# Substitutions in a minibinder against a Spirochaetales stress responsive protein

The target was a stress responsive protein from Spirochaetales, or possibly one domain of it.

Target sequence: MISHNVFFELKNDSEEAVSKLISECHKYLKPIEGIIYFIAGSMHEEHDRDVNVRDYHVATHVTFRNQEAHDKYQIHPLHNEFAERNKDNWKSVRVFDWLPDYNC

Starting binder sequence: GEELAPSGLSRSRHEEALRLLNQMARLVAAQMNGDYSIAPDLTLEEFRVIAAIPAGMVSRRYRAEFDRAQRELERVLQ

This is the structural model for those sequences.
């Protein structure tokens, strides 16, 4: 399994722009095959401890079954369309990929 | 026919585990003003990994309901 997490900081960070990006995630990313868990939404504004990263507006989480699923997602036409439609408003995009360790 | 689900659980236990995991994810999505999806064909390991991921994201408002669902899911997966 691969945990794939993306944090979008927006140039235009209006509530409208944030809501639009979340809806674009649901439309273009959520339906991509090979995802076993998807969730997307906005930063929780009320969590403001010093260790909280707060310089982003939208987060996505995707769990992939394996490396092949991740690789297919990265080149999927819907993923490319999502990026092409939205990249002009991205101030920064930070990706945190990690390998869940689970002893069954 | 008698068949095991992809988790290796009975069909009824697999469906209950999915129901509980969806309940947990729905609570996380609600507090994020977001949405979610979970594949229906999870292995047992996938259930356990996914069940662990949302725990740090749940606000006080939904914490009690989330924690109950998580404990019940852990029991169902035993």
């Amino acid at each position: 399994m691969i945990s794939h997490n993306v944090f979008f900081e927006l140039k235009n960070d209006s509530e409208e722009a944030v809501s639009k990006l979340i809806s674009e995630c649901h439309k273009y990313l959520k339906p991509i095959e090979g995802i076993i868990y998807f969730i997307a939404g906005s930063m929780h504004e009320e969590h403001d401890r010093d260790v909280n990263v707060r310089d982003y507006h939208v987060a996505t989480h995707v769990t992939f079954r394996n490396q092949e699923a991740h690789d297919k997602y990265q080149i999927h036409p819907l993923h490319n369309e999502f990026a092409e439609r939205n990249k002009d408003n991205w101030k920064s995009v930070r990706v945190f990929d990690w390998l869940p360790d689970y002893n069954c | 026919g008698e068949e095991l689900a992809p988790s290796g659980l009975s069909r009824s236990r697999h469906e209950e585990a999915l129901r509980l995991l969806n309940q947990m994810a729905r609570l996380v999505a609600a507090q994020m003003n977001g949405d979610y999806s979970i594949a229906p064909d999870l292995t047992l390991e996938e259930f356990r990994v996914i069940a662990a991921i949302p725990a740090g994201m749940v606000s006080r408002r939904y914490r009690a309901e989330f924690d109950r669902a998580q404990r019940e899911l852990e029991r169902v997966l035993q």

All structures and binding effects reported here were computed, and none was measured.

## Trial 1: p.Asp41Glu and p.Ile50Phe

Binder loop residue Asp41, salt-bridged and hydrogen-bonded to target Arg65, became glutamate. Ile50, in the binder's second helix against target Ile36 and Tyr37, became phenylalanine. The pair appeared to leave predicted affinity far lower, and the starting design remained the baseline. No reliable bound arrangement emerged, so contacts could not explain the loss or assign it to either substitution.

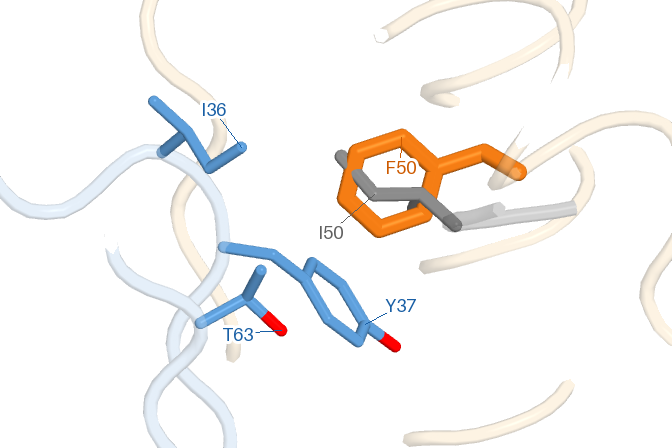
The p.Ile50Phe site with target Ile36, Tyr37 and Thr63; in all close-ups the old side chain is gray, the new one orange and target residues blue. Only one of the repeated predictions is pictured each time, with dashes for its possible hydrogen bonds; the discussion ignores those that don't recur across predictions.

## Trial 2: p.Met32Phe and p.Ser37Asn

Met32, in the binder's first helix, lay against target Ile39 and Gly41 and hydrogen-bonded through its backbone to target Ser42. Binder strand residue Ser37 touched target Lys30 and paired its backbone with target Phe38. Following both substitutions, the binder was predicted to bind more weakly. Asn37 kept the serine's contacts, while Phe32 added target Ala40 but lost the Ser42 bonds. The rigid ring may have displaced the backbone, although its effect was not isolated.

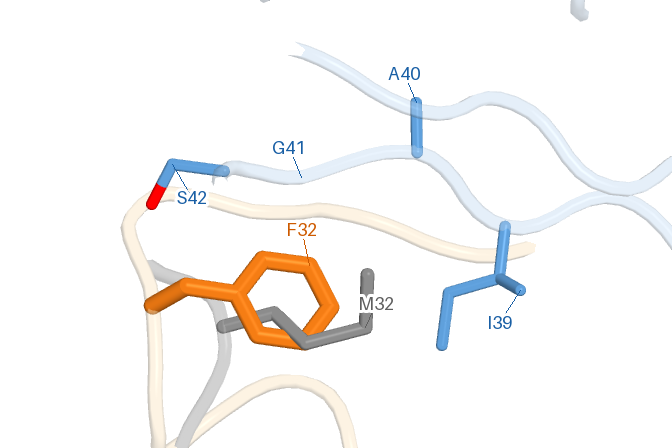
The p.Met32Phe site with target Ile39, Ala40, Gly41 and Ser42.

## Trial 3: p.Asp35Pro

Binder loop residue Asp35 touched target His26, formed a salt bridge with Lys30, and made backbone hydrogen bonds to His26 and Ala40. Introduced into the baseline, proline produced a predicted loss in binding. It rested against target His26, Phe38 and Ala40 and kept the Ala40 bond, and binder Tyr36 gained a backbone bond to target Lys30. However, the salt bridge, the His26 bond and a bond from binder Met32 to target Ser42 disappeared. These polar losses may have outweighed the added packing.

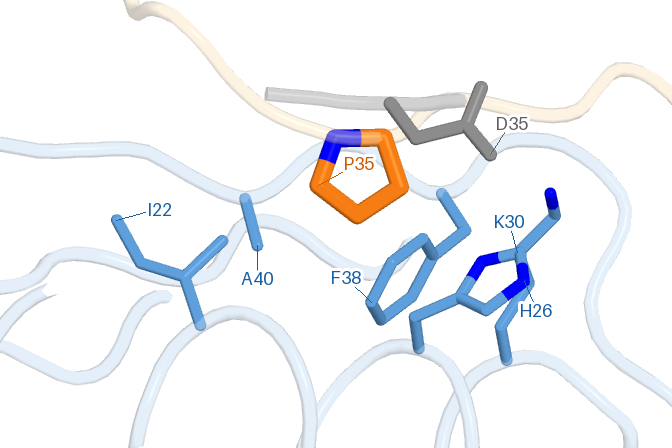
The p.Asp35Pro site with target Ile22, His26, Lys30, Phe38 and Ala40.

## Trial 4: p.Met57Gln

Met57, in the binder's second helix, had no persistent contact with the target. The glutamine variant was flagged as probably tighter in the prediction and became the baseline. Gln57 also made no lasting contact, and binder Asp35 lost its hydrogen bond to target His26, so the contacts did not explain the gain.

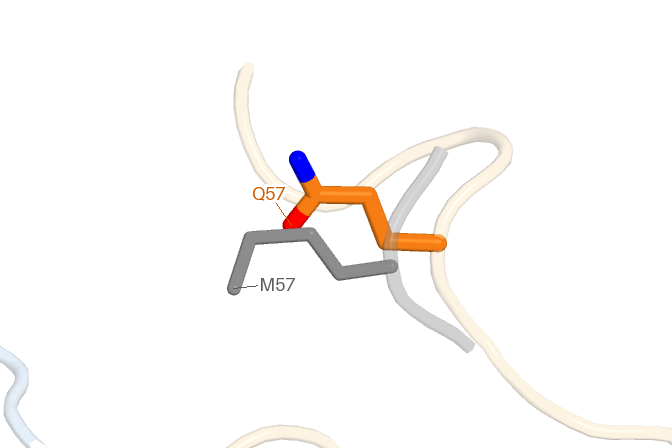
The p.Met57Gln site, with no target residue near enough to be drawn.

## Trial 5: p.Tyr36Val and p.Ser37Ala

In this baseline, binder strand residue Tyr36 lay against target Ile39 and made a backbone hydrogen bond to target Lys30. Its neighbor Ser37 met target Lys30 and Phe38. Predicted binding after the two substitutions was weaker. Ala37 preserved the serine's contacts, whereas Val36 touched target Tyr37 and Ile39 without the Lys30 bond. Removal of the aromatic ring was a plausible cause, but this pair alone could not establish it.

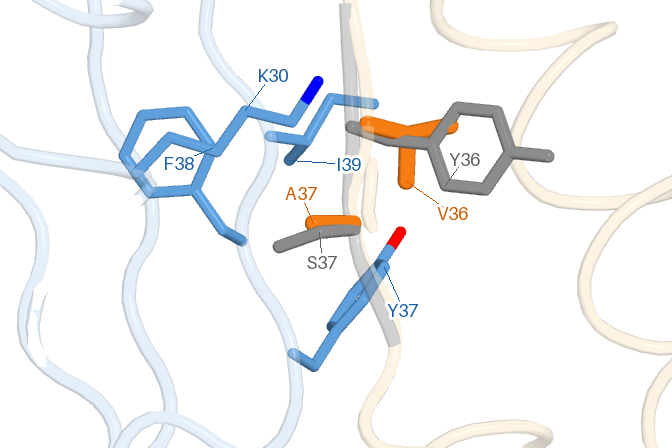
The p.Tyr36Val and p.Ser37Ala sites with target Lys30, Tyr37, Phe38 and Ile39.

## Trial 6: p.Gln31Asp

Gln31, in the binder's first helix, only grazed target His44. Given aspartate here, the binder was expected to bind about as well as before, and the baseline was retained. Asp31 made no stable contact, suggesting that this peripheral position contributed little.

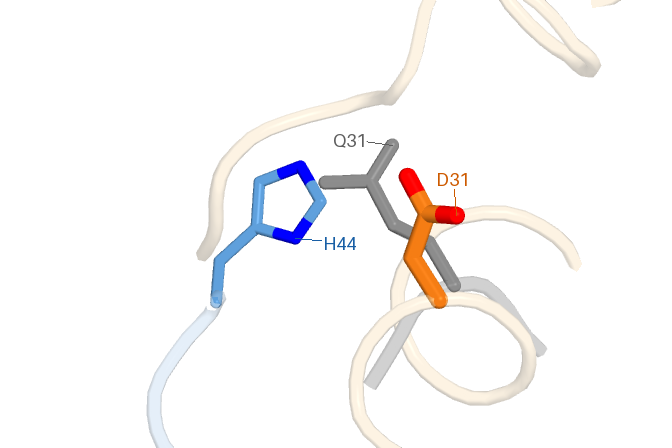
The p.Gln31Asp site with target His44.

## Trial 7: p.Ser37Glu

Binder Ser37 sat against target Lys30, with its backbone bonded to target Phe38. Glutamate appeared to leave predicted affinity lower. Glu37 kept both contacts and added a salt bridge to Lys30, so the contacts alone did not account for the decline. The cost of desolvating and ordering a long charged side chain may have exceeded the value of the ion pair.

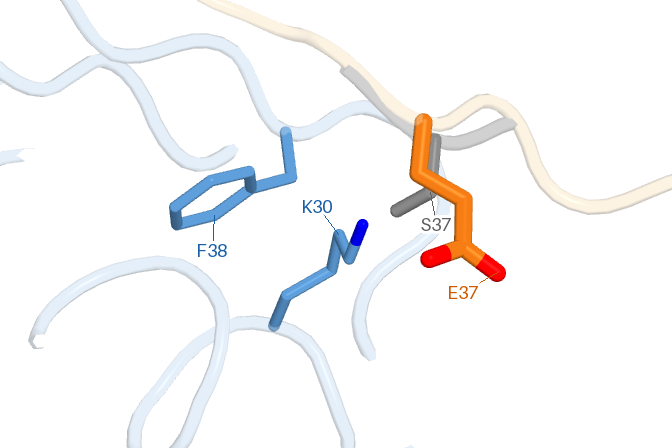
The p.Ser37Glu site with target Lys30 and Phe38.

## Trial 8: p.Ala39Ile

Ala39, in the loop after the binder's strand, touched target Ile36 and formed a backbone hydrogen bond with it. Following substitution with isoleucine, the binder was predicted to bind far more weakly. No dependable complex was obtained. A bulky, branched side chain may have been hard to accommodate where the two backbones approached closely.

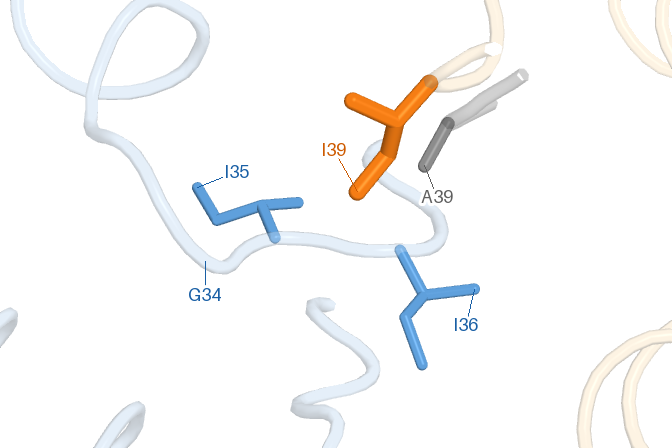
The p.Ala39Ile site with target Gly34, Ile35 and Ile36.

## Trial 9: p.Tyr36Gly

Binder Tyr36 supplied packing against target Ile39 and a backbone bond to target Lys30. Introduced into the baseline, glycine produced a computed loss in binding. Gly36 only brushed target Lys30, Phe38 and Ile39, although binder Asp35 regained its bond to target His26. Removing the side chain probably sacrificed hydrophobic contact and made the strand more flexible.

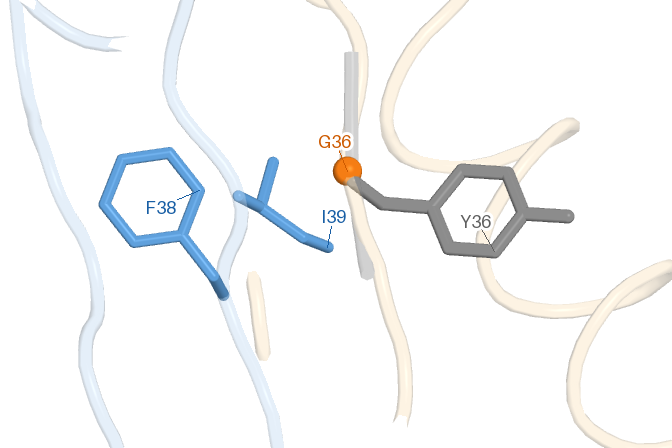
The p.Tyr36Gly site with target Phe38 and Ile39.

## Trial 10: p.Ala39Met

Binder Ala39, backbone-bonded to target Ile36 and nestled against it, became methionine. This variant was flagged as probably much looser than the baseline in the prediction. As with isoleucine, its placement on the target was uncertain. Because methionine is flexible and unbranched, size seemed a likelier problem than branching.

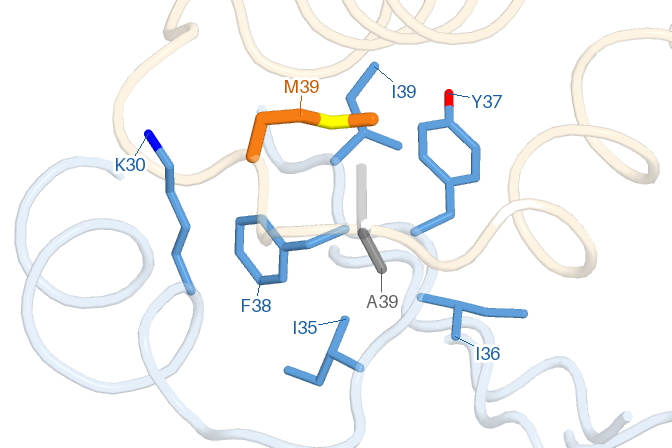
The p.Ala39Met variant laid onto the earlier design's pose, with target Lys30, Ile35, Ile36, Tyr37, Phe38 and Ile39.

## Trial 11: p.Met32Tyr

Binder Met32 covered target Ile39 and Gly41 and made backbone bonds to target Ser42. Modelled binding after the tyrosine substitution was weaker. Tyr32 retained only the Gly41 contact. Both aromatic replacements had thus lost the Ser42 bonds, suggesting that a flexible chain fitted this part of the target strand better than a ring.

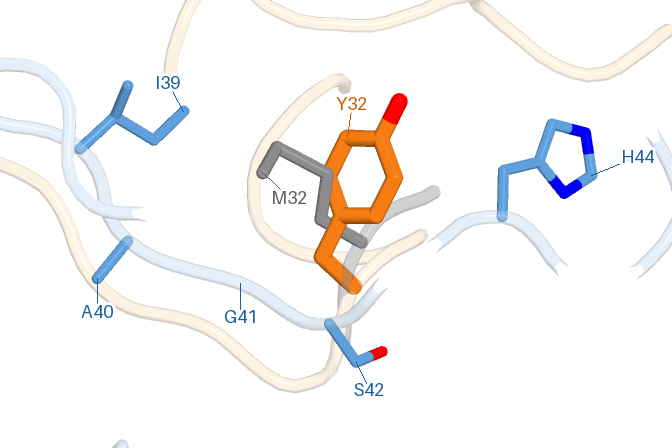
The p.Met32Tyr site with target Ile39, Ala40, Gly41, Ser42 and His44.

## Trial 12: p.Val49Ile

Val49, in the binder's second helix, sat against target Met1, Pro100 and Tyr102. Given isoleucine, the binder was expected to bind the target worse. Ile49 touched the same residues, but binder Glu45 lost contact with target Met1. The extra carbon may have nudged the helix away from a site that valine already filled.

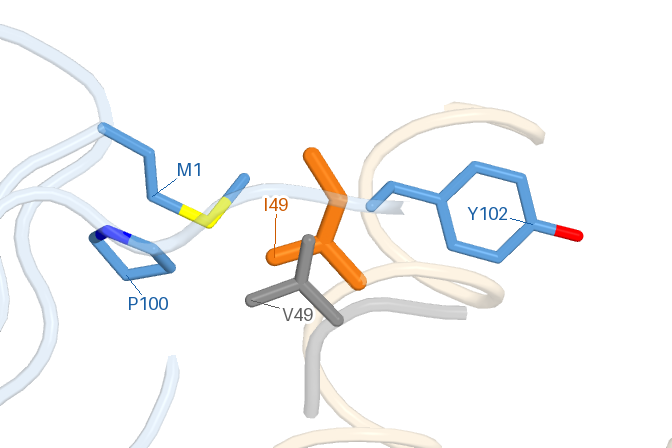
The p.Val49Ile site with target Met1, Pro100 and Tyr102.

## Trial 13: p.Ser37Ala and p.Pro54Ala

Binder Ser37 met target Lys30 and Phe38, while Pro54, in the binder's second helix, had no consistent target contact. Replacing both with alanine appeared to leave predicted affinity far higher, and this variant became the baseline.

Ala37 kept the serine's contacts, and Ala54 lightly touched target Tyr37. Nearby, binder Ile53 reached target Trp98, and the previously introduced Gln57 now lay against target Tyr37 and hydrogen-bonded to it. Proline lacks the amide hydrogen used in helical bonding, so its removal may have let the helix settle against the target. Neither substitution was tested alone, however, and the gain belonged to the pair.

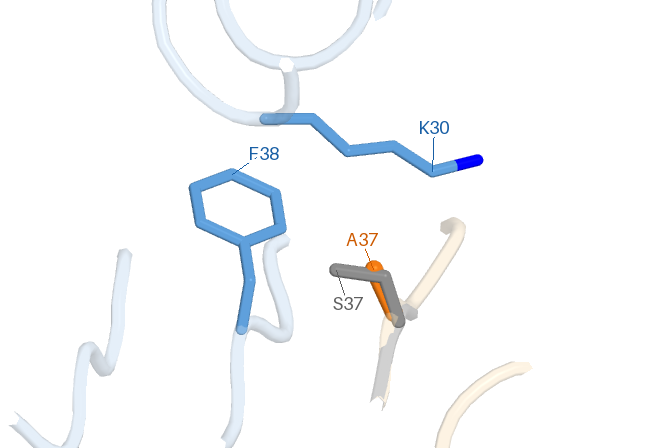
The p.Ser37Ala site with target Lys30 and Phe38.

## Trial 14: p.Ala25Val and p.Ala39Leu

Ala25, in the binder's first helix, made marginal contact with target Tyr37 and Ile39, and binder Ala39 was paired with target Ile36. Following both substitutions, the binder was predicted to bind more weakly. Val25 pressed against target Tyr37, and Leu39 kept the alanine's contacts. However, binder Ile38, Leu42 and Glu45 lost contact with target Tyr37, Ile36 and Met1, respectively. A larger residue could therefore fit at position 39 in this background, but added bulk at either site may have loosened the surrounding packing.

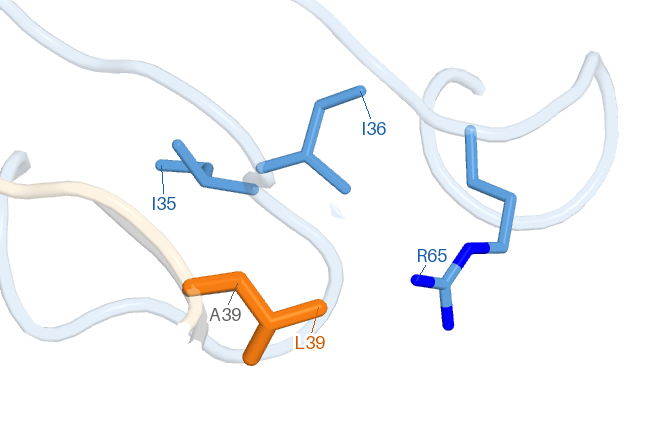
The p.Ala39Leu site with target Ile35, Ile36 and Arg65.

## Trial 15: p.Tyr36Val

Binder Tyr36 now contacted only target Ile39. Introduced alone into the baseline, valine produced a predicted loss in binding. Val36 touched target Tyr37 instead of Ile39, and binder Arg48 lost contact with target Cys104. Together with the glycine variant, this suggested that smaller residues could not match the ring's coverage of Ile39.

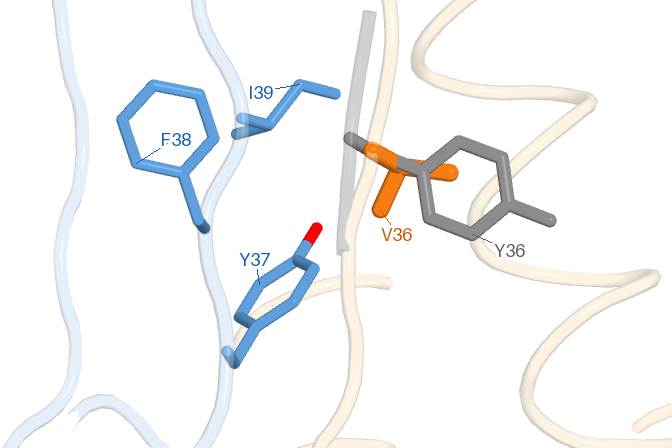
The p.Tyr36Val site with target Tyr37, Phe38 and Ile39.

## Trial 16: p.Asp41Glu

Binder Asp41 held target Arg65 through a salt bridge and a backbone hydrogen bond. The glutamate variant was flagged as probably looser in the prediction. Glu41 kept the backbone bond but lost the salt bridge. Since the charge was unchanged, the longer side chain probably placed the carboxylate poorly.

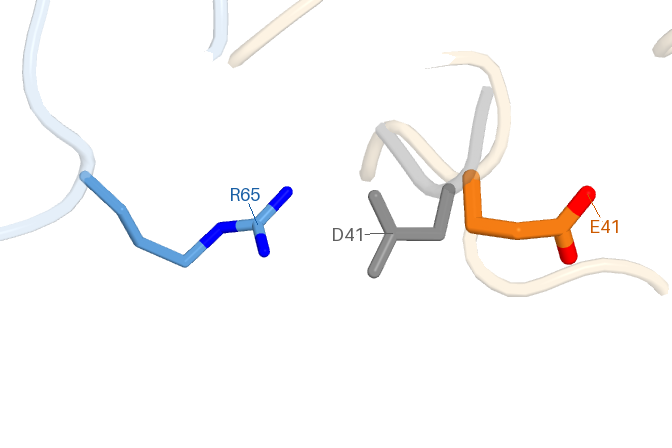
The p.Asp41Glu site with target Arg65.

## Trial 17: p.Leu42Tyr

Binder loop residue Leu42 rested on target Ile36. Computed binding after its replacement with tyrosine was much weaker. Tyr42 lay against target Arg65 instead. Binder Ile50 gained contact with target Met1, while binder Glu45 and Ile53 parted from target Met1 and His61, respectively. The larger, more polar ring apparently did not fit beside Ile36 and may have shifted the second helix.

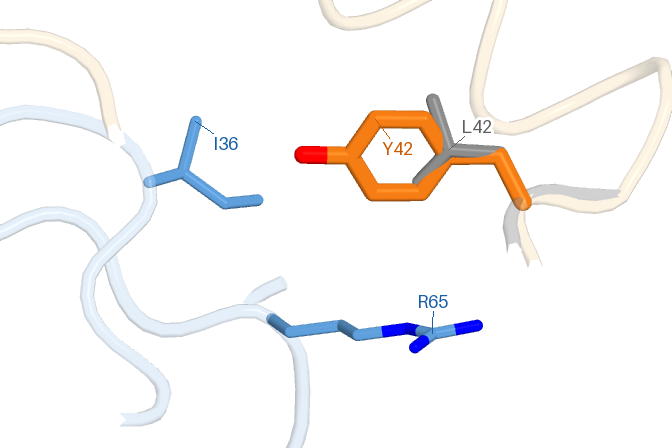
The p.Leu42Tyr site with target Ile36 and Arg65, with the old binder laid onto the new pose.

## Trial 18: p.Val49Leu

Binder Val49 occupied the site formed by target Met1, Pro100 and Tyr102. Given leucine, the binder was expected to bind far worse. Leu49 lost Pro100, and binder Glu45, Arg48 and Ile53 separated from target Met1, Cys104 and His61, respectively. Leucine carries its branch farther from the backbone and probably displaced the helix more than isoleucine had.

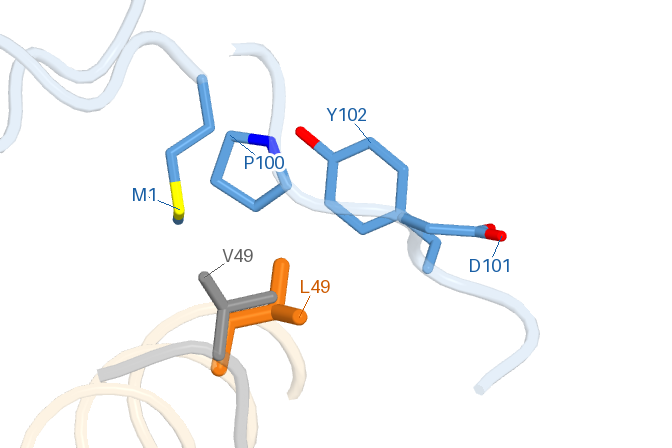
The p.Val49Leu site with target Met1, Pro100, Asp101 and Tyr102.

## Trial 19: p.Asp35Pro

In this baseline, binder Asp35 touched target His26, formed a salt bridge with Lys30 and paired its backbone with Ala40. Proline appeared to leave predicted affinity higher, and the substitution was carried forward.

Pro35 again traded the salt bridge for packing against target Phe38 and Ala40, keeping the His26 contact and the Ala40 bond. Binder Met32 gained contact with target Ala40, while binder Ile38 lost target Tyr37. In contrast to trial 3, there was no His26 hydrogen bond to give up, and Met32 kept its bonds to target Ser42. The smaller polar cost may explain the reversal.

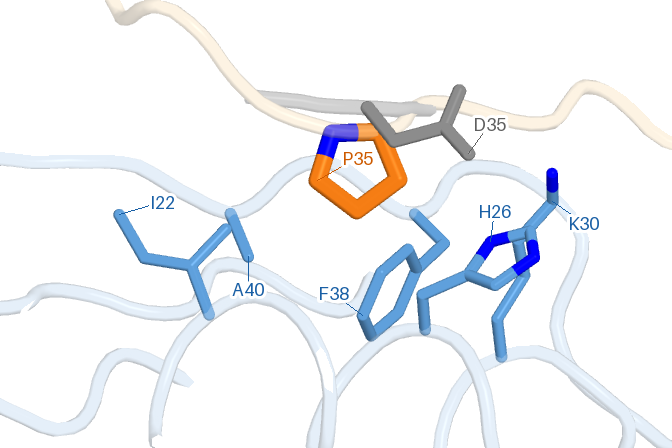
The p.Asp35Pro site with target Ile22, His26, Lys30, Phe38 and Ala40.

## The final design

The best design carried p.Asp35Pro, p.Ser37Ala, p.Pro54Ala and p.Met57Gln. It was predicted to bind far better than the starting design, and its interface was modelled with confidence.

Final binder sequence: GEELAPSGLSRSRHEEALRLLNQMARLVAAQMNGPYAIAPDLTLEEFRVIAAIAAGQVSRRYRAEFDRAQRELERVLQ

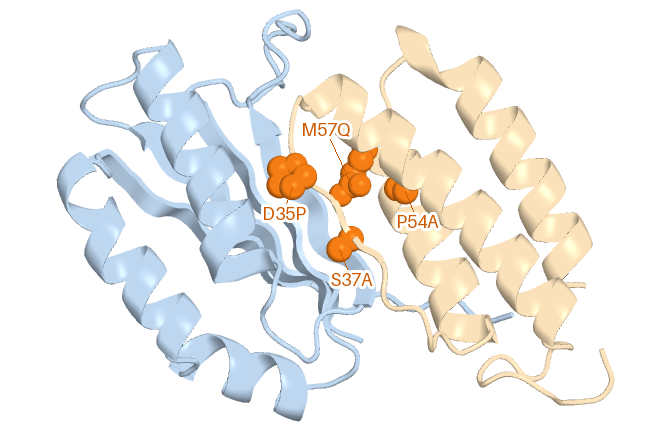
The final complex, with the target pale blue, the binder pale orange and side chains that differ from the start as orange spheres.

## What the predictions favored against this target

The predictions favored backbone hydrogen bonds from binder positions 32, 35, 37 and 39 to target Ser42, Ala40, Phe38 and Ile36, respectively. Along this stretch, they preferred flexible methionine at 32 and aromatic tyrosine at 36, both covering target Ile39 alongside binder Val28. Small residues were favored at 37 and 39. Proline at 35 was preferred only in the later background.

Beyond the strand, the models favored short, acidic Asp41 facing target Arg65, which also paired with binder Glu46. The binder's aliphatic residues completed the interface: Leu42 and Ile50 against target Ile36, compact Val49 among target Met1, Pro100 and Tyr102, and Ile53 against target Tyr37, His61 and Trp98. Binder Gln57 hydrogen-bonded to target Tyr37 once alanines occupied positions 37 and 54.

The predictions disfavored aromatic rings at binder positions 32 and 42, smaller residues at 36, glutamate at 37 or 41, and extra bulk at 39 or 49. Neither a new salt bridge nor a larger hydrophobic side chain guaranteed a predicted gain, and a substitution's value could change with the rest of the binder.